Engineer: The target is a nuclear receptor domain-containing protein from Strongyloidea, possibly just one domain of it. The site is mostly loops, with some helix and strand residues, and the binder is an antibody Fv.

The target sequence is MNRSSPATMNIITAAELKNEDHRCLVCGAQATGFHFDAQSCSACAAFFRRTVSLKKKFICIANRSDCQVHYTMHQICRACRFEKCLKAGMNRDGMCS

The starting design is VH: EVQLVESGGGLVKPGGSLKLSCTASGFTFSYWHMSWVRQTPEKRLEWVAFIQARSGNTYYPDTVKGRFTISRDNAENTLYLQMSSLKSEDTAIYYCARDNTTYFEYWGLGTTLTVSS VL: DIQMTQSPSSLSASLGGRVTITCKASQDVRKDLAWYQHKPGKGPRLLIHYASILQPGIPSRFSGSGSGRDYSFSISNLEPEDVATYYCLQDRTSYSFGAGTKLELK

Computed backbone of the complex, before any changes:
């Protein structure tokens, strides 16, 4: 993850401070909108879309299904990420307009 | 700053009805799922209703399902809890809470419902 | 339905001391567990989520740990403002709170 992009990280405006609500319910990254009926970032939205559309099934490598899902992590467990997408309220009714 | 202000509590006889309101400010209400959580006289905390931000899908524990209806008016930044067929065990302080689906981030101060003869 | 068994129901401890509260879930909650502080006349305050992650602004003398069904919460260097009732919350399946632990100072 590259958090050191100076221009983007140095442009925190009063409007962005007012928009503390802009966090992805899945991973905590900056949300880009409502995707599949949940406040989320585009990466988690794309992940959910691909997972459901392609009927993918993942197995948690740690075998405990309790991995932390956060955008700052070097690697995010796909099984736990998908579970969190569902728990955040993402659903198929929001897939494809 | 995030504020949640509940109102509408009171004294009701068993079998009666009451509607609670919660006015939200300091955040974009329509972006957030919301819940009602109550504290009983025995100091137990119980989740009682959840509503999604946009779809309006609702969920309830079995203890209140069929008797309580959560609703929201996103244009008025207001959350509601319609309660009917009230029982003495519904006596509690009712809190409005912002719900990120893993925990309740912000809570109001609560409004008290007493159900007694 | 996941039941949370919280113990003890009450605690008395000295200023500067350390206390530990536990919650045991009836099923594996996969670290979907939070700890709240509740004082009369106020809404509950979130201290810890995901078993061990401290909320911004919460002092580091609060800590949490655990996995599976067994979770612990500790306060070190007790201060007068820590007098409160503490609750665990599981969010694995629906929501369930522990019964609470009332903390008092000696």
């Amino acid at each position: 993850m590259n958090r050191s992009s100076p221009a983007t990280m140095n442009i925190i405006t009063a409007a962005e401070l007012k928009n503390e609500d802009h966090r992805c319910l899945v991973c905590g990254a900056q949300a880009t909108g409502f995707h599949f009926d949940a406040q989320s970032c585009s990466a988690c939205a794309a992940f959910f879309r691909r997972t459901v559309s392609l009927k993918k099934k993942f197995i948690c490598i740690a075998n405990r299904s309790d991995c932390q899902v956060h955008y700052t992590m070097h690697q995010i467990c796909r099984a736990c990420r998908f579970e969190k997408c569902l728990k955040a309220g993402m659903n198929r009714d929001g897939m494809c307009s | 700053e995030v504020q949640l202000v509940e109102s509408g509590g009171g004294l009701v006889k068993p079998g009666g009805s009451l509607k609670l309101s919660c006015t939200a400010s300091g955040f974009t209400f329509s972006y957030w799922h919301m819940s009602w959580v109550r504290q009983t006289p025995e100091k137990r905390l119980e989740w009682v209703a959840f509503i999604q931000a946009r779809s309006g899908n609702t969920y309830y524990p079995d203890t209140v399902k069929g008797r309580f209806t959560i609703s929201r008016d996103n244009a008025e930044n207001t959350l509601y809890l319609q309660m009917s067929s009230l029982k003495s065990e519904d006596t509690a302080i009712y809190y409005c809470a912002r719900d990120n689906t893993t925990y309740f981030e912000y809570w109001g101060l609560g409004t008290t419902l007493t159900v007694s003869s | 339905d996941i039941q949370m068994t919280q113990s003890p129901s009450s605690l008395s401890a000295s200023l500067g001391g350390r206390v530990t509260i536990t919650c045991k879930a009836s099923q594996d909650v996969r670290k979907d567990l939070a700890w709240y502080q509740h004082k009369p006349g106020k809404g509950p305050r979130l201290l810890i989520h995901y078993a061990s992650i401290l909320q911004p602004g919460i002092p580091s003398r609060f800590s949490g740990s655990g996995s599976g069904r067994d979770y612990s919460f500790s306060i070190s260097n007790l201060e007068p403002e820590d007098v409160a009732t503490y609750y665990c919350l599981q969010d694995r399946t629906s929501y369930s709170f522990g019964a609470g632990t009332k903390l008092e100072l000696k």

Where does it make contact?

Analyst: Every structure and outcome here is a computed prediction, with nothing measured. Numbering runs sequentially along each chain. The heavy-chain loops meet target D21, F34, D37 and K87 through G89. The light-chain loops cover target S65 through Q68 and form salt bridges with E83 and K87.

Engineer: Heavy-chain N100 grazes target L25, and heavy-chain T101 rests on target K87 and A88. Does N100Y+T101P make the binder stick better?

Analyst: Yes, predicted binding improves greatly, making this the best design so far. The pose shifts. The tyrosine lies against target R23, C24 and L25 and hydrogen-bonds to the C24 backbone, while the proline touches L25, K87 and A88. The aromatic ring plausibly fills unused space and the proline may stiffen the loop, but their contributions aren't separated.

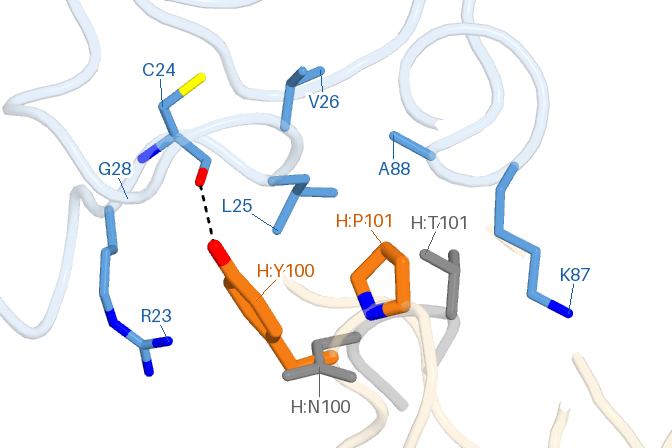
Heavy-chain N100Y+T101P is shown near target R23, C24, L25, K87 and A88, with old side chains gray, new ones orange and target residues blue. In every panel, a dashed line is a polar contact in that particular model; some don't hold up in repeat predictions, and the text doesn't count them.

Engineer: Heavy-chain W32 now hydrogen-bonds to target D21 and presses against D21 and L25, while heavy-chain Q52 skims target G89. What is the consequence of W32L+Q52L?

Analyst: A steep predicted decline, so it is dropped. No reliable pose emerges. One possible cause is that leucine lacks both tryptophan's broad ring and its hydrogen-bond donor.

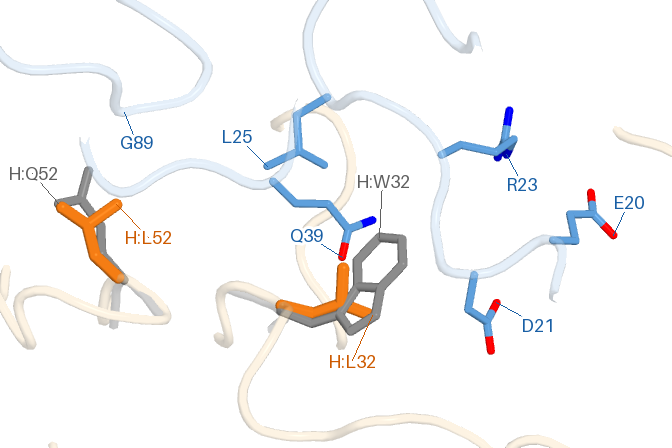
Heavy-chain W32L+Q52L is shown with target D21, L25 and G89.

Engineer: Heavy-chain Y106 just reaches target E20. Light-chain Y50 hydrogen-bonds to the backbone of target D66, C67 and Q68. What would heavy-chain Y106R + light-chain Y50W do to engagement?

Analyst: Probably much weaker engagement, so neither is kept. The pose moves, and the arginine finds no stable partner. The tryptophan covers the same three target residues without those hydrogen bonds, suggesting that tyrosine's hydroxyl suits this exposed backbone.

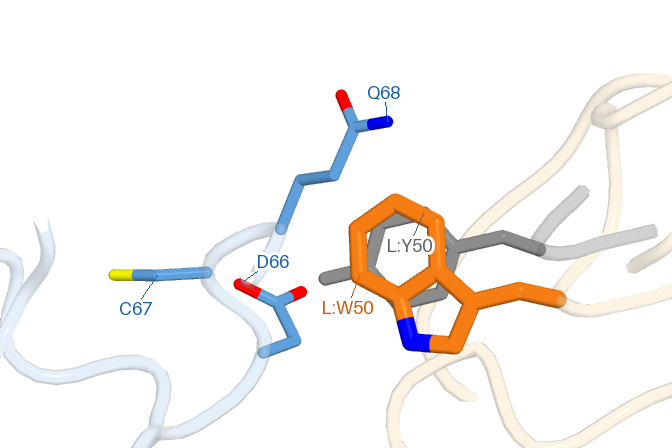
Light-chain Y50W is shown beside target D66, C67 and Q68.

Engineer: Heavy-chain Y31 sits against target H22, F34 and Q39, and heavy-chain Y103 brushes target R23. How does Y31L+Y103E rate for affinity?

Analyst: Strongly negative in the prediction, and it is discarded. The binder cannot be placed with confidence, so blaming the lost aromatic surface is only a guess.

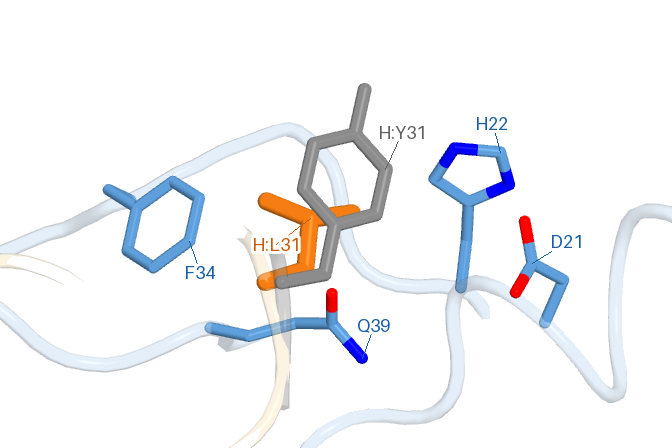
Heavy-chain Y31L is laid onto the earlier pose near target H22, F34 and Q39.

Engineer: Heavy-chain W32 contacts target D21 and L25, and heavy-chain P101 contacts target L25, K87 and A88. Which way would W32H+P101L move binding?

Analyst: Sharply downward, as modelled, so the best design so far stands. Histidine keeps the hydrogen bonds to target D21 but loses L25, while leucine adds target K84. Heavy-chain T28 also loses a hydrogen bond to target D21. The smaller ring may cover too little, or the loop may miss its proline.

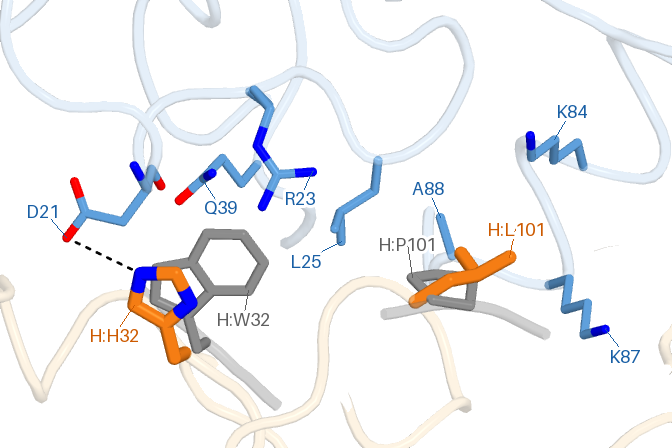
Heavy-chain W32H+P101L is shown with target D21, L25, K84, K87 and A88.

Engineer: Heavy-chain S55 grazes target D37. Light-chain R30 lies on target S65 and D66 and forms a salt bridge with E83. Briefly, heavy-chain S55W + light-chain R30K and binding?

Analyst: The pair is predicted to impair it and is set aside. Tryptophan contacts and hydrogen-bonds to target D37, which heavy-chain R54 no longer touches. Lysine trades the salt bridge for a hydrogen bond to the backbone of target R64. These exchanges don't reveal which swap costs more.

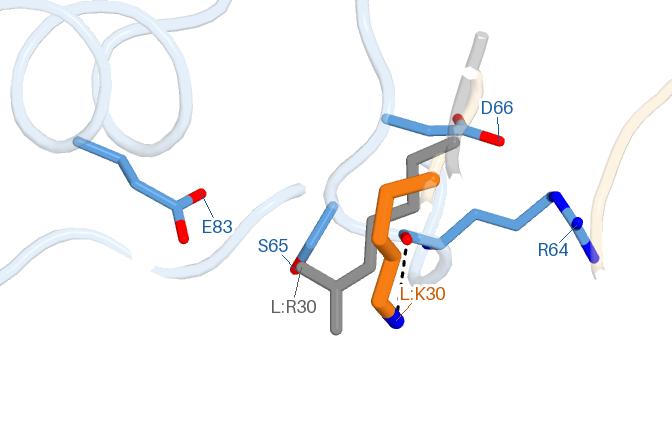
Light-chain R30K is shown with target R64, S65, D66 and E83.

Engineer: Heavy-chain Y100 covers target R23 through L25. Heavy-chain E105 pairs with target R23 but sits near the similarly charged E20. Does Y100K+E105D make the binder hold better?

Analyst: No, predicted binding is far worse, and the mutant is dropped. In a shifted pose, lysine forms a salt bridge with target E20, but the tyrosine's contacts vanish and the shorter aspartate holds nothing steadily. The new charge pair apparently cannot repay those losses.

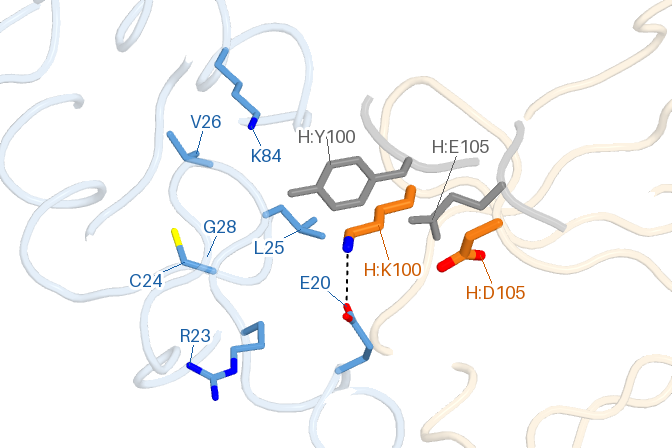
Heavy-chain Y100K+E105D is shown near target E20, R23, C24 and L25.

Engineer: Heavy-chain F27 lightly touches target D21, and heavy-chain R54 lies across target F34 and D37. How would you sum up F27K+R54L?

Analyst: A large computed decline, so neither swap stays. Without a dependable pose, the contacts offer no explanation.

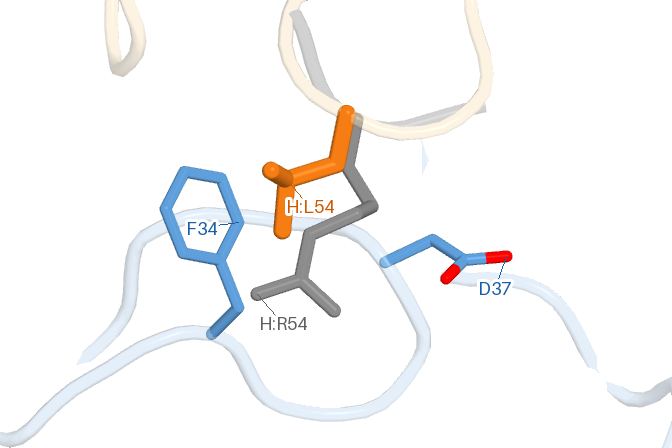
Heavy-chain R54L is overlaid on the earlier pose beside target F34 and D37.

Engineer: Heavy-chain R98 sits close to another positive charge, target R23, while heavy-chain W32 holds target D21 and L25. What do you predict for W32N+R98Y?

Analyst: Probably far weaker engagement, with no trustworthy pose, and it is discarded. Any relief from charge repulsion may be outweighed by losing the tryptophan's large surface.

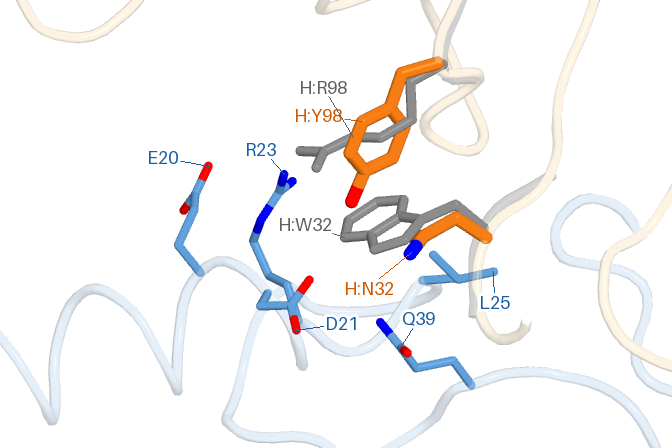
Heavy-chain W32N+R98Y is laid onto the earlier pose near target E20, D21, R23 and L25.

Engineer: Heavy-chain Y100 lies along target R23 through L25, and heavy-chain P101 meets target L25, K87 and A88. Is Y100L+P101T positive, negative or null for affinity?

Analyst: Negative, the prediction says, so it isn't adopted. The pose shifts, and the restored threonine touches target A88 and hydrogen-bonds to the K87 backbone. Leucine only skims target R23 and L25, presumably because it lacks tyrosine's reach.

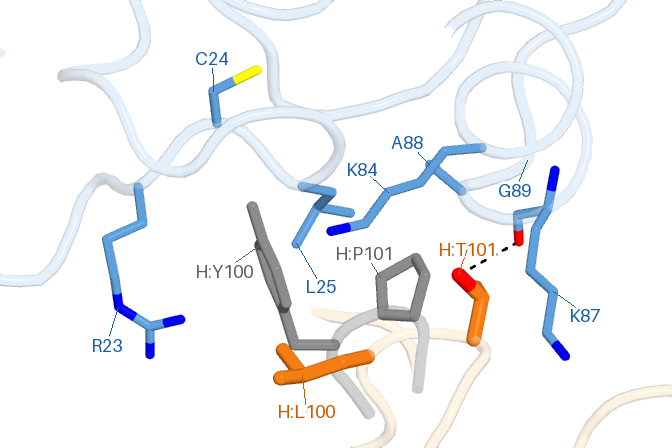
Heavy-chain Y100L+P101T is shown with target R23, C24, L25, K87 and A88.

Engineer: Heavy-chain Q52 hardly reaches target G89, while heavy-chain Y100 has its hydrogen bond to target C24 and the surrounding contacts. In what direction would Q52K+Y100N move binding?

Analyst: Downward in the model, so it is left behind. With the pose altered, lysine gains a salt bridge to target D37 and a hydrogen bond to the G89 backbone, but asparagine merely brushes L25. Heavy-chain P101 is still present, suggesting that proline cannot replace what the tyrosine supplies.

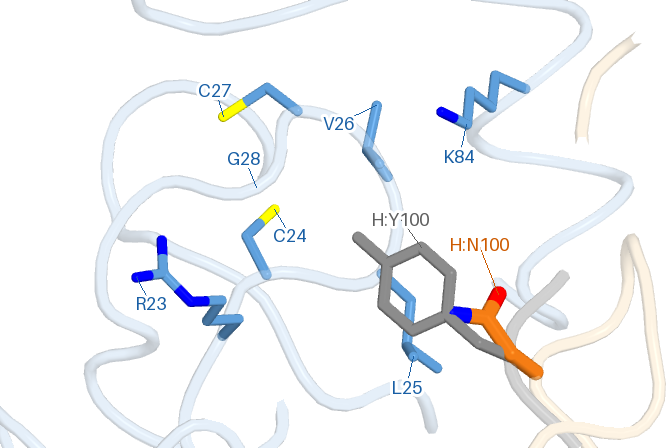
Heavy-chain Y100N is shown beside target R23, C24 and L25.

Engineer: Neither heavy-chain D99 nor light-chain S94 touches the target consistently. In short, what does heavy-chain D99N + light-chain S94G do to binding?

Analyst: It improves predicted binding, and this becomes the best design so far. Neither new residue makes steady contact either, so the contacts don't explain the gain. An effect on loop shape or charge is possible.

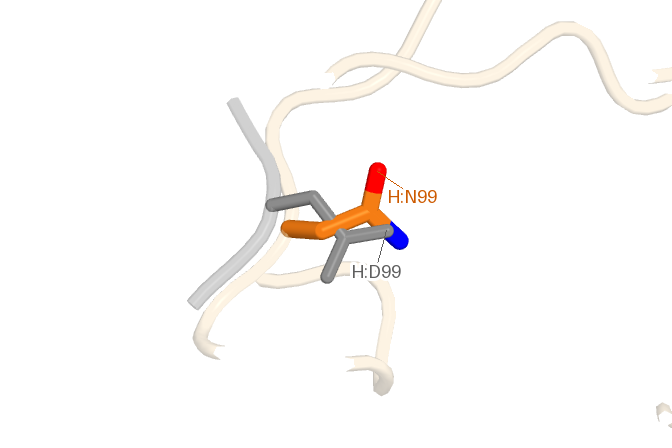
Heavy-chain D99N is shown, with no target residue close enough to draw.

Engineer: Light-chain R30 still meets target S65, D66 and E83, while light-chain Y95 has no lasting target contact. Does R30K+Y95D make the binder stick better?

Analyst: No, binding is predicted to worsen, so the pair is dropped. Lysine again exchanges target E83 for the R64 backbone, and light-chain Y50 loses its hydrogen bond to target C67. The aspartate finds no target partner, so any cost from it is probably indirect.

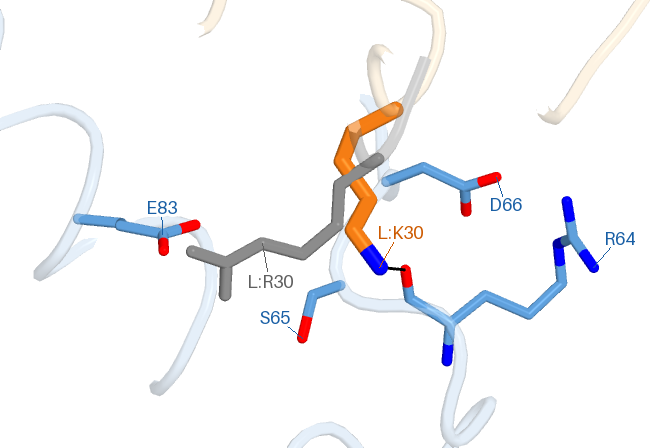
Light-chain R30K is drawn near target R64, S65, D66 and E83.

Engineer: Light-chain R30 has those same partners, and light-chain Q55 has no steady one on the target. What follows from R30K+Q55E?

Analyst: Essentially no predicted change, so the best design so far stays. Lysine makes the same trade, and the glutamate forms no stable contact. The arginine's salt bridge to target E83 looks replaceable.

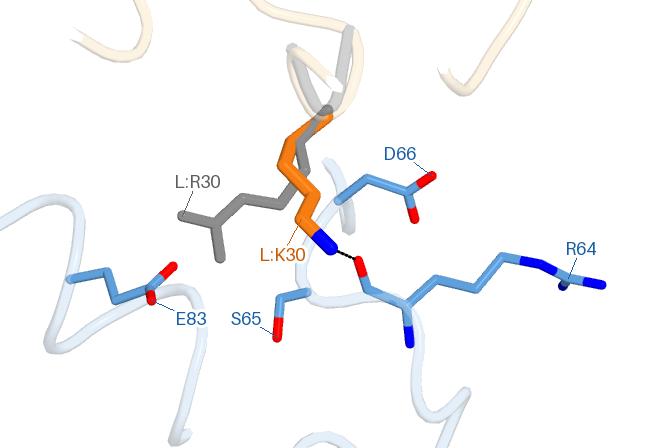
Light-chain R30K appears alongside target R64, S65, D66 and E83.

Engineer: Heavy-chain Y31 rests on target H22, F34 and Q39, and heavy-chain Y100 on target R23 through L25. What is expected of Y31W+Y100I?

Analyst: Probably weaker engagement, and it isn't kept. Tryptophan retains those contacts and adds target G33, but isoleucine scarcely reaches R23 and L25, and heavy-chain W32 loses both. That fits a need for tyrosine at heavy-chain position 100, though the swaps aren't separated.

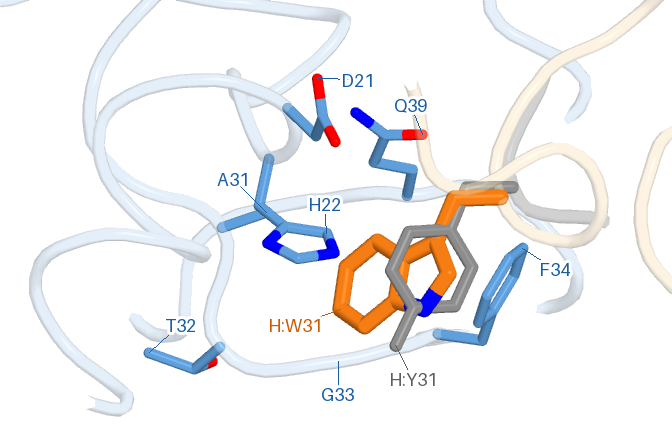
Heavy-chain Y31W is shown with target H22, G33, F34 and Q39.

Engineer: Heavy-chain T28 hydrogen-bonds to target D21, and light-chain D32 forms a salt bridge with target K87. How does heavy-chain T28M + light-chain D32H rate?

Analyst: Negative for expected affinity, so it is set aside. Methionine touches target E16 and H22 instead of bonding to D21. Histidine rests on target K87 without a salt bridge, and light-chain D91 loses its own bridge there. Simple contact seems a poor substitute for these polar pairings.

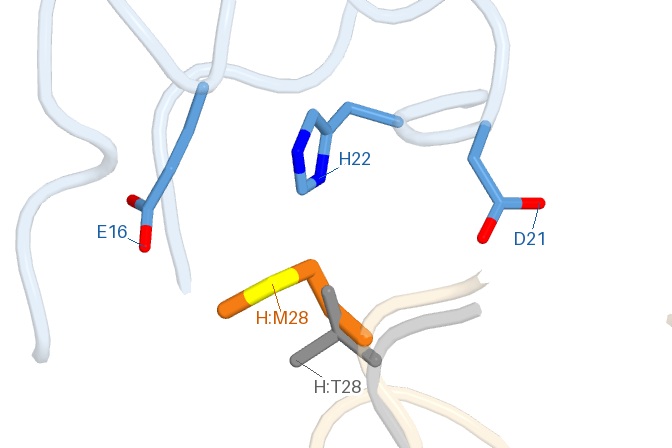
Heavy-chain T28M is shown near target E16, D21 and H22.

Engineer: Heavy-chain T58 has no consistent target contact, and light-chain R30 meets target S65, D66 and E83. Which way would heavy-chain T58I + light-chain R30K move binding?

Analyst: Upward, by prediction, giving a new best design so far. Isoleucine makes no steady contact, lysine bonds to the backbone of target R64 as before, and light-chain Y50 loses its hydrogen bond to target C67. The contacts don't account for the gain. Since the same lysine appears in worse and unchanged mutants, the accompanying swap may decide the result.

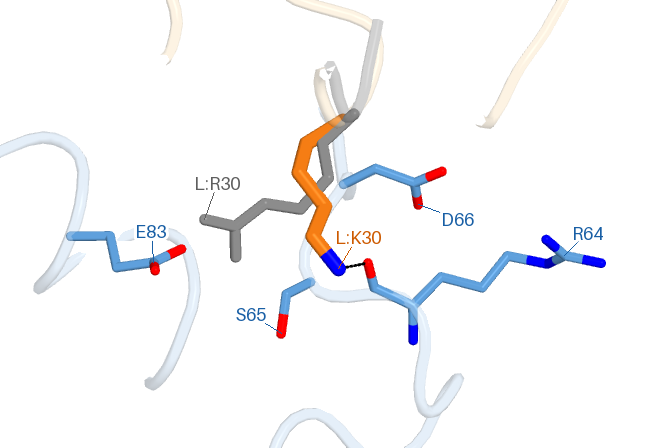
Light-chain R30K is pictured with target R64, S65, D66 and E83.

Engineer: Heavy-chain T28 and W32 both hydrogen-bond to target D21, and the tryptophan also lies against target R23 and L25. Briefly, T28N+W32D and binding?

Analyst: It severely impairs modelled binding and is dropped. Asparagine only grazes target H22, and aspartate holds nothing steadily. Both positions lose their bonds to target D21, which may also repel the new negative charge.

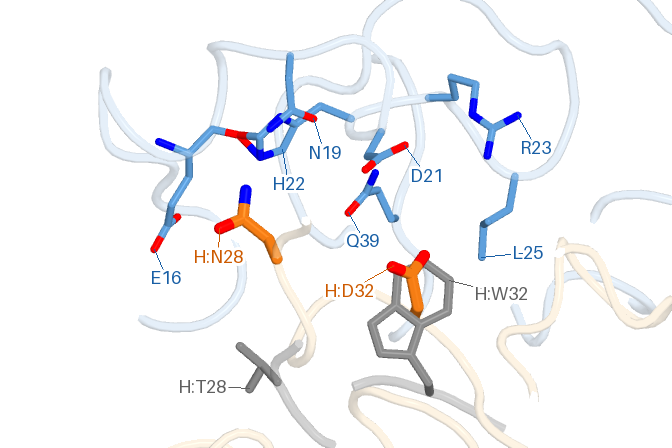
Heavy-chain T28N+W32D is shown with target D21, H22, R23 and L25.

Engineer: Which design is best overall?

Analyst: The one carrying heavy-chain T58I+D99N+N100Y+T101P and light-chain R30K+S94G. It is predicted to bind far better than the start, and its interface is modelled with confidence.

Its sequence is VH: EVQLVESGGGLVKPGGSLKLSCTASGFTFSYWHMSWVRQTPEKRLEWVAFIQARSGNIYYPDTVKGRFTISRDNAENTLYLQMSSLKSEDTAIYYCARNYPTYFEYWGLGTTLTVSS VL: DIQMTQSPSSLSASLGGRVTITCKASQDVKKDLAWYQHKPGKGPRLLIHYASILQPGIPSRFSGSGSGRDYSFSISNLEPEDVATYYCLQDRTGYSFGAGTKLELK

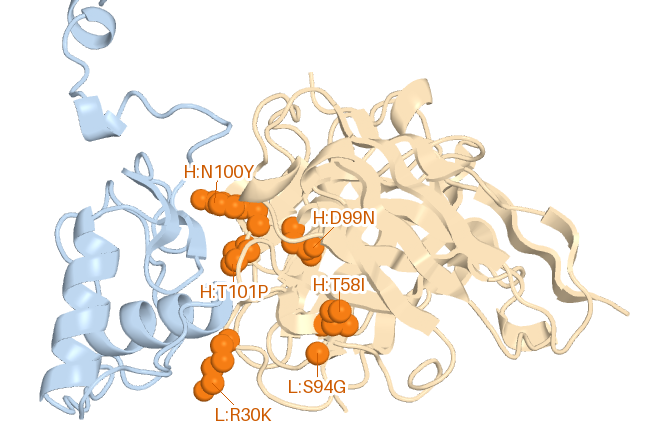
The whole final complex is shown with the target pale blue, the binder pale orange and the side chains that differ from the start as orange spheres.

Engineer: What does this target want from a binder?

Analyst: The swaps all come in pairs, so single-position preferences are inferences. The predictions favor large aromatics that can also hydrogen-bond along target D21 through L25, namely heavy-chain W32 and Y100. They favor proline beside that tyrosine at heavy-chain position 101, a small hydroxyl at heavy-chain T28 for target D21, and an aromatic at heavy-chain Y31 against target H22, F34 and Q39.

Across the site, they favor light-chain Y50 bonding to the backbone around target D66 and Q68, and acidic light-chain D32 and D91 at target K87. Light-chain R92 pairs with target E83, while light-chain position 30 accommodates lysine or arginine. Positions without direct contact also deserve attention.

They disfavor replacing heavy-chain W32 or Y100 with smaller or charged side chains, and giving up established hydrogen bonds and salt bridges for bulk alone.